Designing a minibinder against a bacterial four helix bundle protein

The surface this binder covers is mostly helical, with hydrophobic side chains down the middle and polar and charged ones along the edges. The target is a bacterial four helix bundle protein, and the 63-residue minibinder lies against it using its first and third helices. All structures and binding effects here are predictions, and none were measured.

Target sequence: MQTQNNKKKDIKQRTFEFSLKIIQFISKLPSQKIYWSLGDQLLRSGTGIGANIIEGQGSSSKKEFINFIRIAFKSAKETEYWLKLFKESKLTTNSELDILVQESIEITKILNSSILTLKANNK

Starting binder: QRKGYFKKIASRFISIISERIKGNKEAKELVTEYKNEDLSDDIEENLDKLKDFFEKLMAILSK

A model of the two together, with the target as the first chain:
Amino acid sequence: MQTQNNKKKDIKQRTFEFSLKIIQFISKLPSQKIYWSLGDQLLRSGTGIGANIIEGQGSSSKKEFINFIRIAFKSAKETEYWLKLFKESKLTTNSELDILVQESIEITKILNSSILTLKANNK
Amino acid sequence: QRKGYFKKIASRFISIISERIKGNKEAKELVTEYKNEDLSDDIEENLDKLKDFFEKLMAILSK
Repeated sequence: MQTQNNKKKDIKQRTFEFSLKIIQFISKLPSQKIYWSLGDQLLRSGTGIGANIIEGQGSSSKKEFINFIRIAFKSAKETEYWLKLFKESKLTTNSELDILVQESIEITKILNSSILTLKANNK
Repeated sequence: QRKGYFKKIASRFISIISERIKGNKEAKELVTEYKNEDLSDDIEENLDKLKDFFEKLMAILSK
């Protein structure tokens, strides 16, 4: 059982898997304009989390890396907003919404903790 | 119509990734290869292709 010891997933892998779940969620939305407009915002912010972490891998300094993690954190907060908007507006009853909301919150917590740790070591 | 919906979403995703790749020629070539219509009408097949893209991208970037 690969999860019995609860090895922590790499944040790069975790945010990529989240991006795939976002893509799957949006792909199941009706094609009407309201769904496309909100879905596009969610797509940009939700997949942007991992995209900024990936961009940060090319950083030449800790300060530059921290800035990319902050941008990813901002994207995670925006994603949480769009997901809650879908949920509260009842535009969809997709059962994956609660899972996505929970995951966005967990990703946000991980990114915040990473920022605090990185800043504590920066003097 | 419906057949192109997922392709449109995936294309947006690839563009978002492309904006975040800087100064890495090999990564840009991978993105270009994937953008050139490697996607099908089958949602699950396309998700598998995106997973493959990510694994290859991470291998390039971890160099």

Each candidate is built on the parent, meaning the best design so far, and compared with it.

The first candidate changes F to W at position 13 and E to R at position 44, and shows poorer predicted binding. The binder's F13 sits among target F16, I23 and T47, while its E44 only grazes target Q24. Tryptophan may be too bulky for that site, but the candidate has no reliable pose and the two mutations can't be separated.

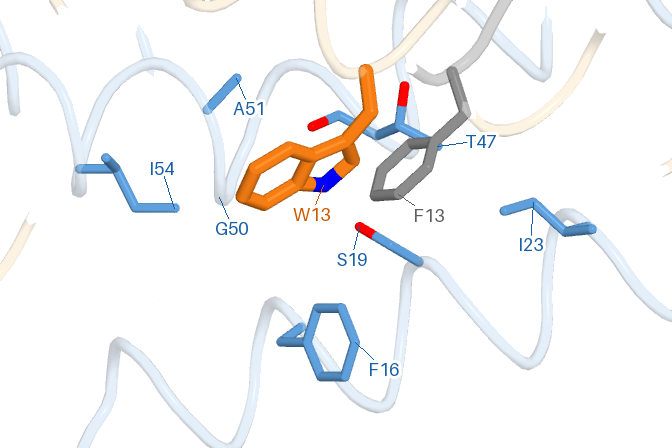
F to W at binder position 13, overlaid on the parent's pose near target F16, I23 and T47, with the old side chain gray, the new one orange and the target blue. In every panel, a dashed line is a polar contact in that particular model; some don't hold up in repeat predictions, and the text doesn't count them.

With Y to L at position 5 and F to K at position 54, the binder is expected to bind less avidly than the parent. The binder's Y5 rests on target S27 and W36, and its F54 on target F16 and I54. Losing both aromatic rings could be costly, though no dependable pose emerges to confirm it.

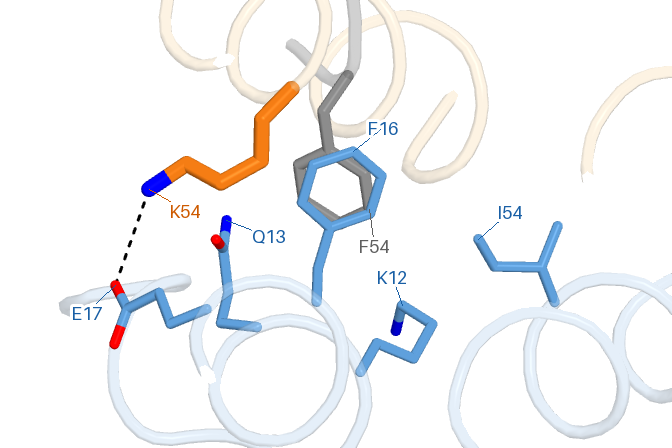
F to K at binder position 54, near target Q13, F16 and E17.

Next come L to I at position 47 and S to D at position 62, for a predicted gain of affinity. The binder's I47 keeps the contact with target Q24 and adds target L20. Its D62 forms a salt bridge with target K12, where serine had no lasting contact. Either could explain the gain, and both go into the new parent.

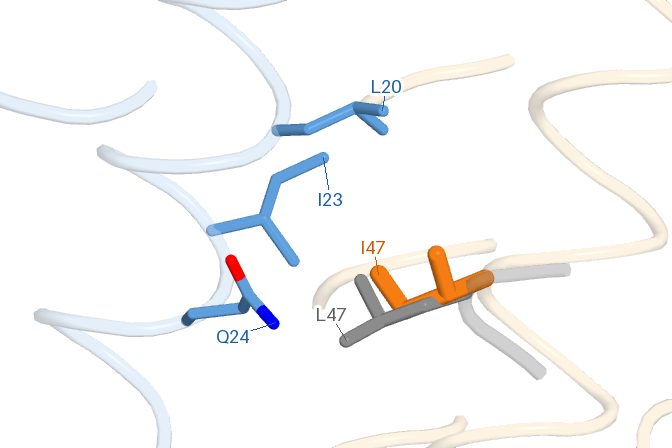
L to I at binder position 47, near target L20, I23 and Q24.

For F to K at position 54 alone, expected affinity declines. Phenylalanine lies against target Q13 and F16. Lysine keeps F16 and makes a salt bridge with target E17, but at the other end the binder's Y5, K8 and I9 lose contacts with target S27 or W36. The exposed charge pair apparently doesn't make up for the ring.

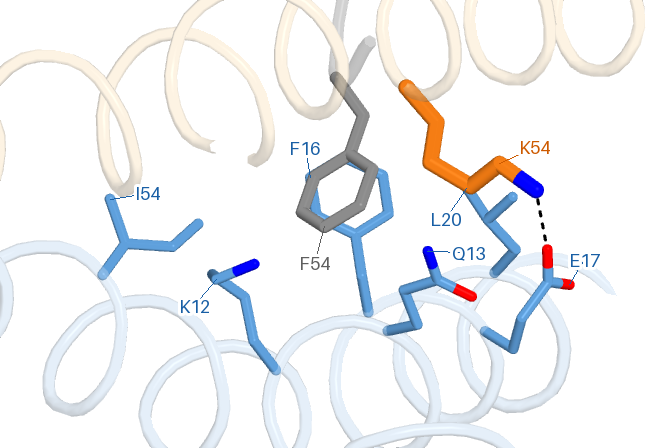
F to K at binder position 54, near target Q13, F16, E17 and L20.

Changing R to T at position 12 and F to H at position 13 greatly hinders recognition of the target, the model suggests. Threonine can't reproduce the salt bridge from binder R12 to target D40, and histidine puts a polar ring beside target F16 and I23. Either might be responsible, and the candidate's placement is too uncertain to tell.

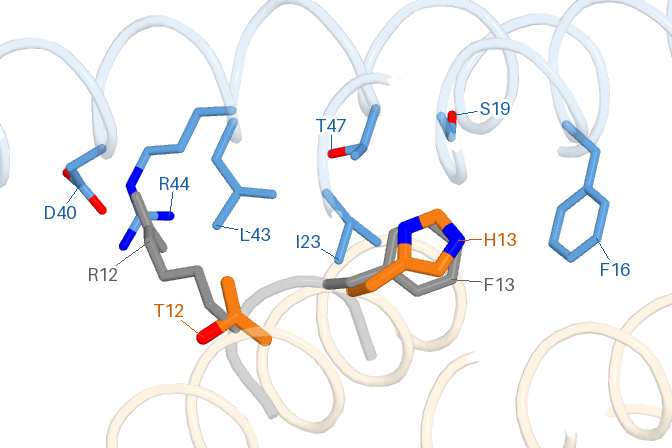
R to T at binder position 12 and F to H at position 13, near target F16, I23, D40 and L43.

R to H at position 20 is predicted to improve binding. Arginine touches target A51 and E55, and histidine keeps both while adding target N52. A compact ring may fit this polar edge better than a long, flexible chain. This candidate becomes the parent.

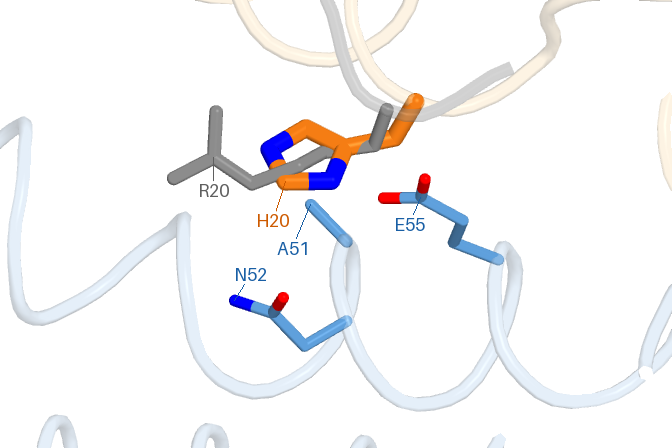
R to H at binder position 20, near target A51, N52 and E55.

On this parent, the candidate with F to K at position 54 shows weaker predicted binding. Lysine again pairs with target E17 and lets go of target Q13. Nearby packing shifts, with the binder's M58 moving from target I54 to F16 and its K51 leaving target L20. The ring still seems the better fit here.

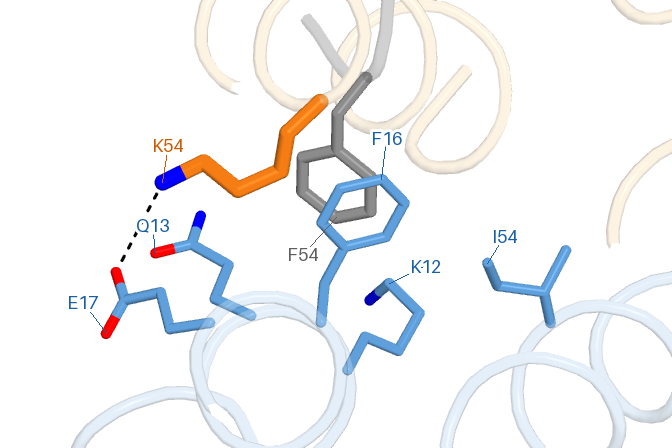
F to K at binder position 54, near target F16, E17 and I54.

The binder with I to V at position 43 and M to F at position 58 is expected to bind more avidly than the parent. Position 43 only skims the target either way. Methionine at 58 touches target I54, whereas phenylalanine also reaches target K12 and F16. That broader packing is the likelier explanation, although it isn't tested alone. Both mutations are kept.

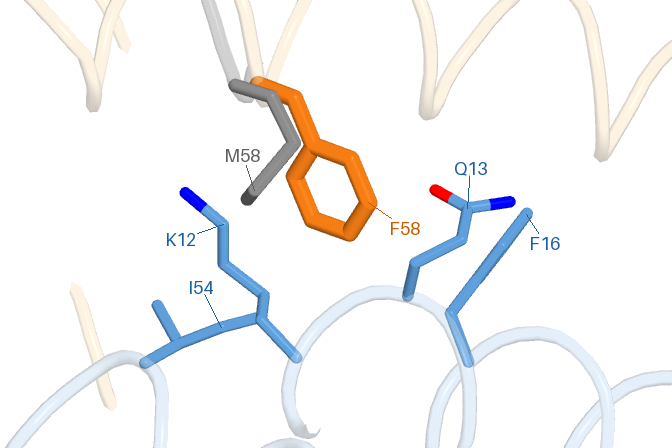
M to F at binder position 58, near target K12, F16 and I54.

For I to L at position 21, the predicted outcome is a loss of affinity. Both side chains merely brush target I54 from a binder loop, so the contacts don't explain the result.

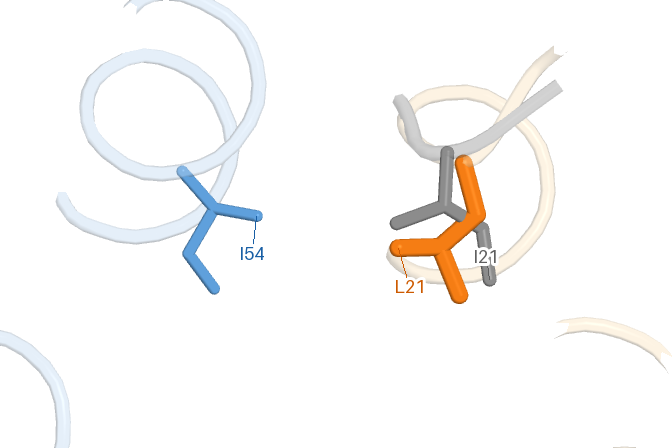
I to L at binder position 21, near target I54.

Combining I to V at position 21, E to D at position 44 and F to K at position 54 gives an expected improvement over the parent. The binder's V21 still just grazes target I54, and its D44 has no stable contact. Its K54 stays on target F16 and now hydrogen bonds to target Q13 instead of pairing with E17. Binder F58 also gains target Q13, and binder D62 hydrogen bonds to target Q57. Perhaps F58 now supplies the aromatic packing, freeing position 54 for a polar role, but no mutation can take sole credit. All three carry forward.

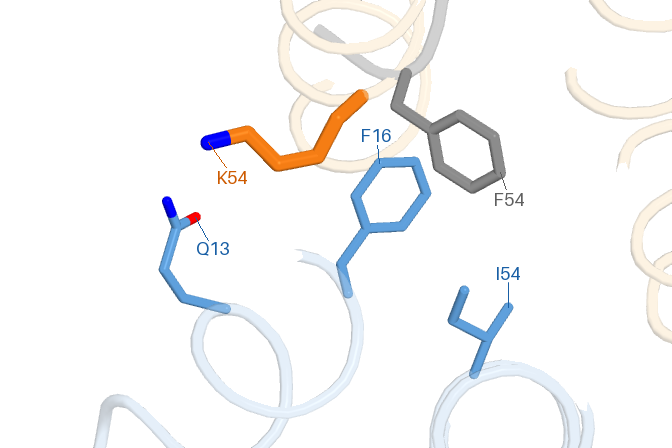
F to K at binder position 54, near target Q13, F16 and I54.

The model suggests that Y to M at position 5 with I to W at position 47 hinders recognition. Methionine keeps tyrosine's contact with target W36, and tryptophan touches target L20 as well as Q24. However, binder K51 loses target L20, binder F58 loses target I54, and the hydrogen bond to target Q57 goes. The large ring may be displacing the third helix.

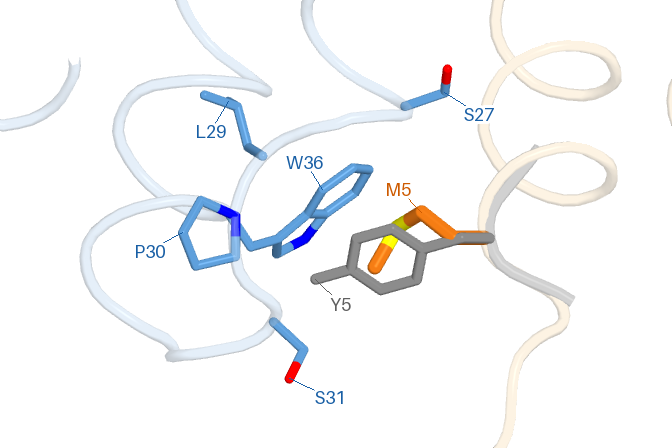
Y to M at binder position 5, near target S27, P30 and W36.

F to Y at position 13 with H to Q at position 20 is predicted to impair binding severely, and no convincing pose is found. Tyrosine would bring a hydroxyl into the largely nonpolar site formed by target F16, S19, I23 and T47. Glutamine removes the ring lying on target A51, N52 and E55. Either change could be the cause.

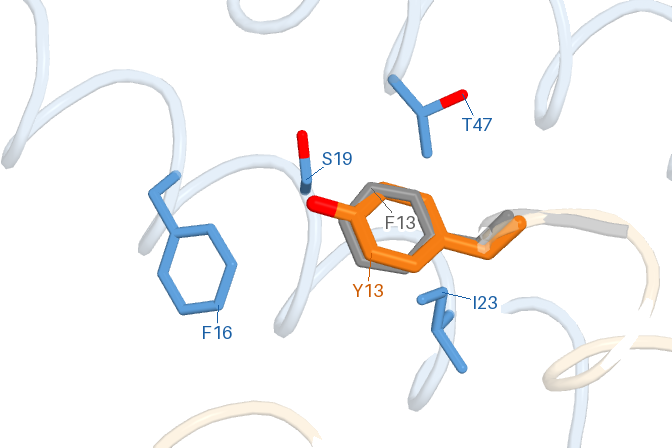
F to Y at binder position 13, near target F16, S19, I23 and T47.

The candidate with Y to K at position 5, L to V at position 39 and E to A at position 45 shows essentially unchanged predicted binding. Lysine leaves target W36 to lie on target S27 and hydrogen bond to the backbone of target I26 and L29, plausibly an even trade. Binder positions 39 and 45 make no consistent contact. The parent stays.

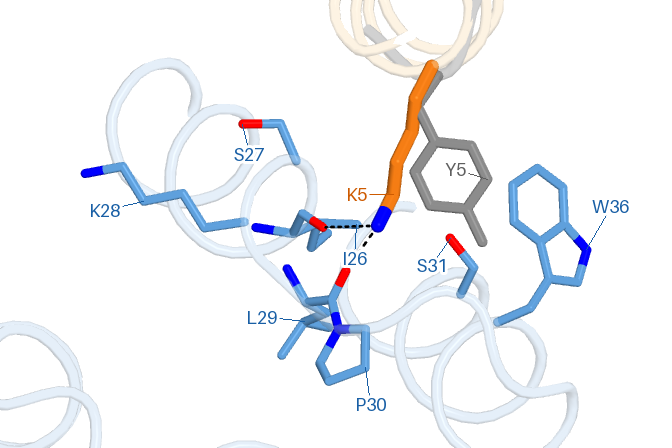
Y to K at binder position 5, near target I26, S27, L29 and W36.

With just Y to K at position 5 and L to V at position 39, the binder is expected to bind about as avidly as the parent. Lysine makes the same backbone hydrogen bonds, so the alanine at binder position 45 seems to have mattered little. Neither mutation is kept.

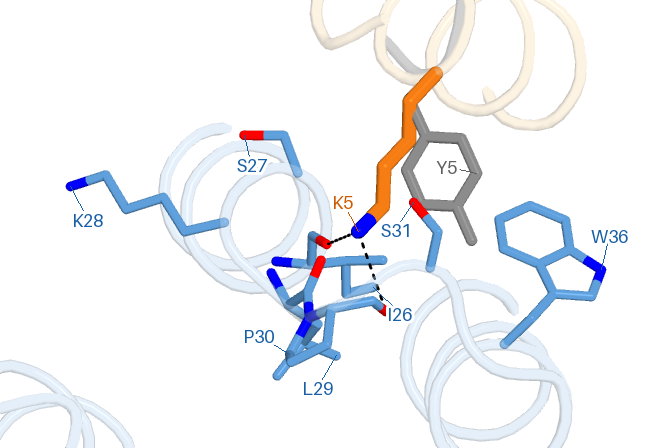
Y to K at binder position 5, with target I26, S27, L29 and W36 alongside.

Pairing Y to K at position 5 with S to A at position 11 brings no real change in predicted affinity. Lysine repeats its exchange of packing for hydrogen bonds, and binder position 11 stays off the interface. The hydrogen bond to target Q57 disappears at no evident cost. The parent is retained.

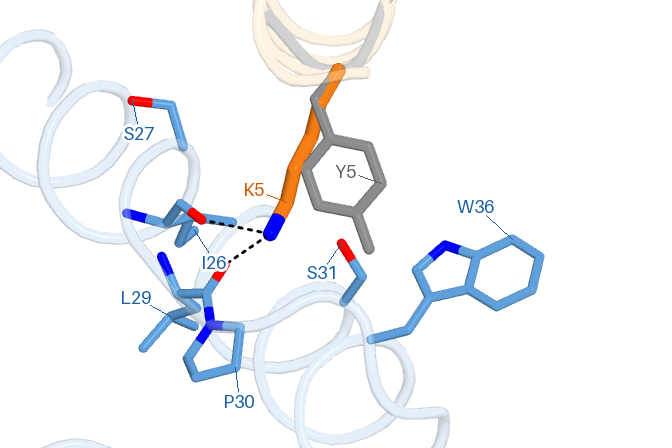
Y to K at binder position 5, beside target I26, L29 and W36.

For S to T at position 40 and K to A at position 54, expected affinity falls below the parent's. Binder position 40 is in a loop with no regular target contact. Alanine at 54 still touches target F16 but can't hydrogen bond to target Q13, and the bond to target Q57 is lost too. This suggests that lysine contributes in this setting, though the loop mutation can't be excluded.

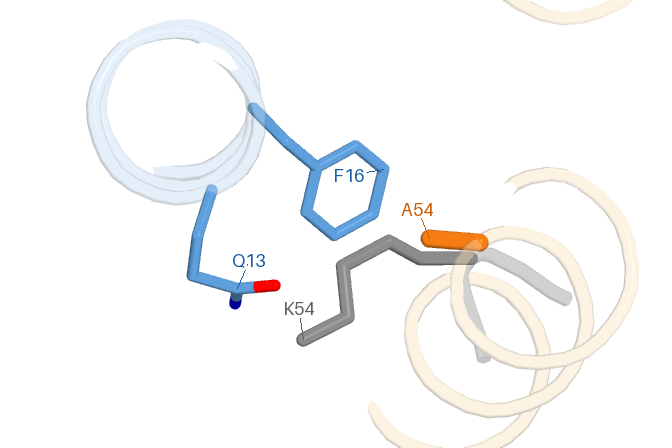
K to A at binder position 54, near target Q13 and F16.

The best design overall therefore carries H20, V21, V43, D44, I47, K54, F58 and D62. It is predicted to bind far better than the starting binder, with a confidently modelled interface.

Final binder: QRKGYFKKIASRFISIISEHVKGNKEAKELVTEYKNEDLSDDVDENIDKLKDFKEKLFAILDK

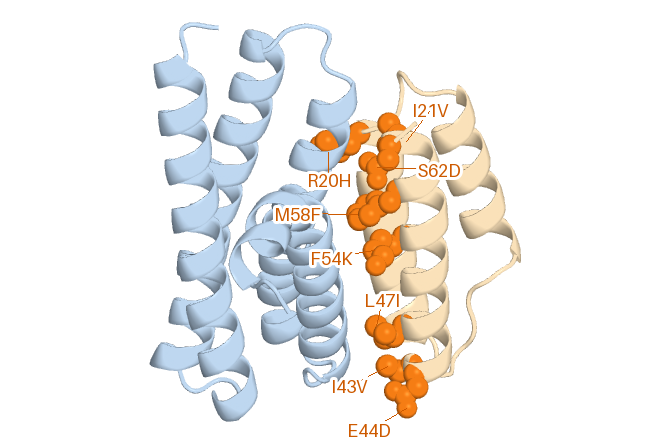
The final complex, with the target pale blue, the binder pale orange and the side chains that differ from the start as orange spheres.

The predictions favor a hydrophobic center on the binder's first helix, with F6, I9 and F13 around target I23 and Y5 against target W36, although lysine does about as well at position 5. Beside that center they favor binder R12 paired with target D40, and histidine at 20 against target A51, N52 and E55.

On the third helix, they favor a moderate aliphatic side chain at 47 near target Q24, an aromatic at 58 over target F16 and I54, and an acid at 62 facing target K12. Position 54 does better with phenylalanine while 58 is methionine, and lysine is favored only in the company of F58, V21 and D44. Leucine at 21 is best avoided. So are larger or more polar rings at 13 and tryptophan at 47, with the caveat that these were only tried alongside other mutations.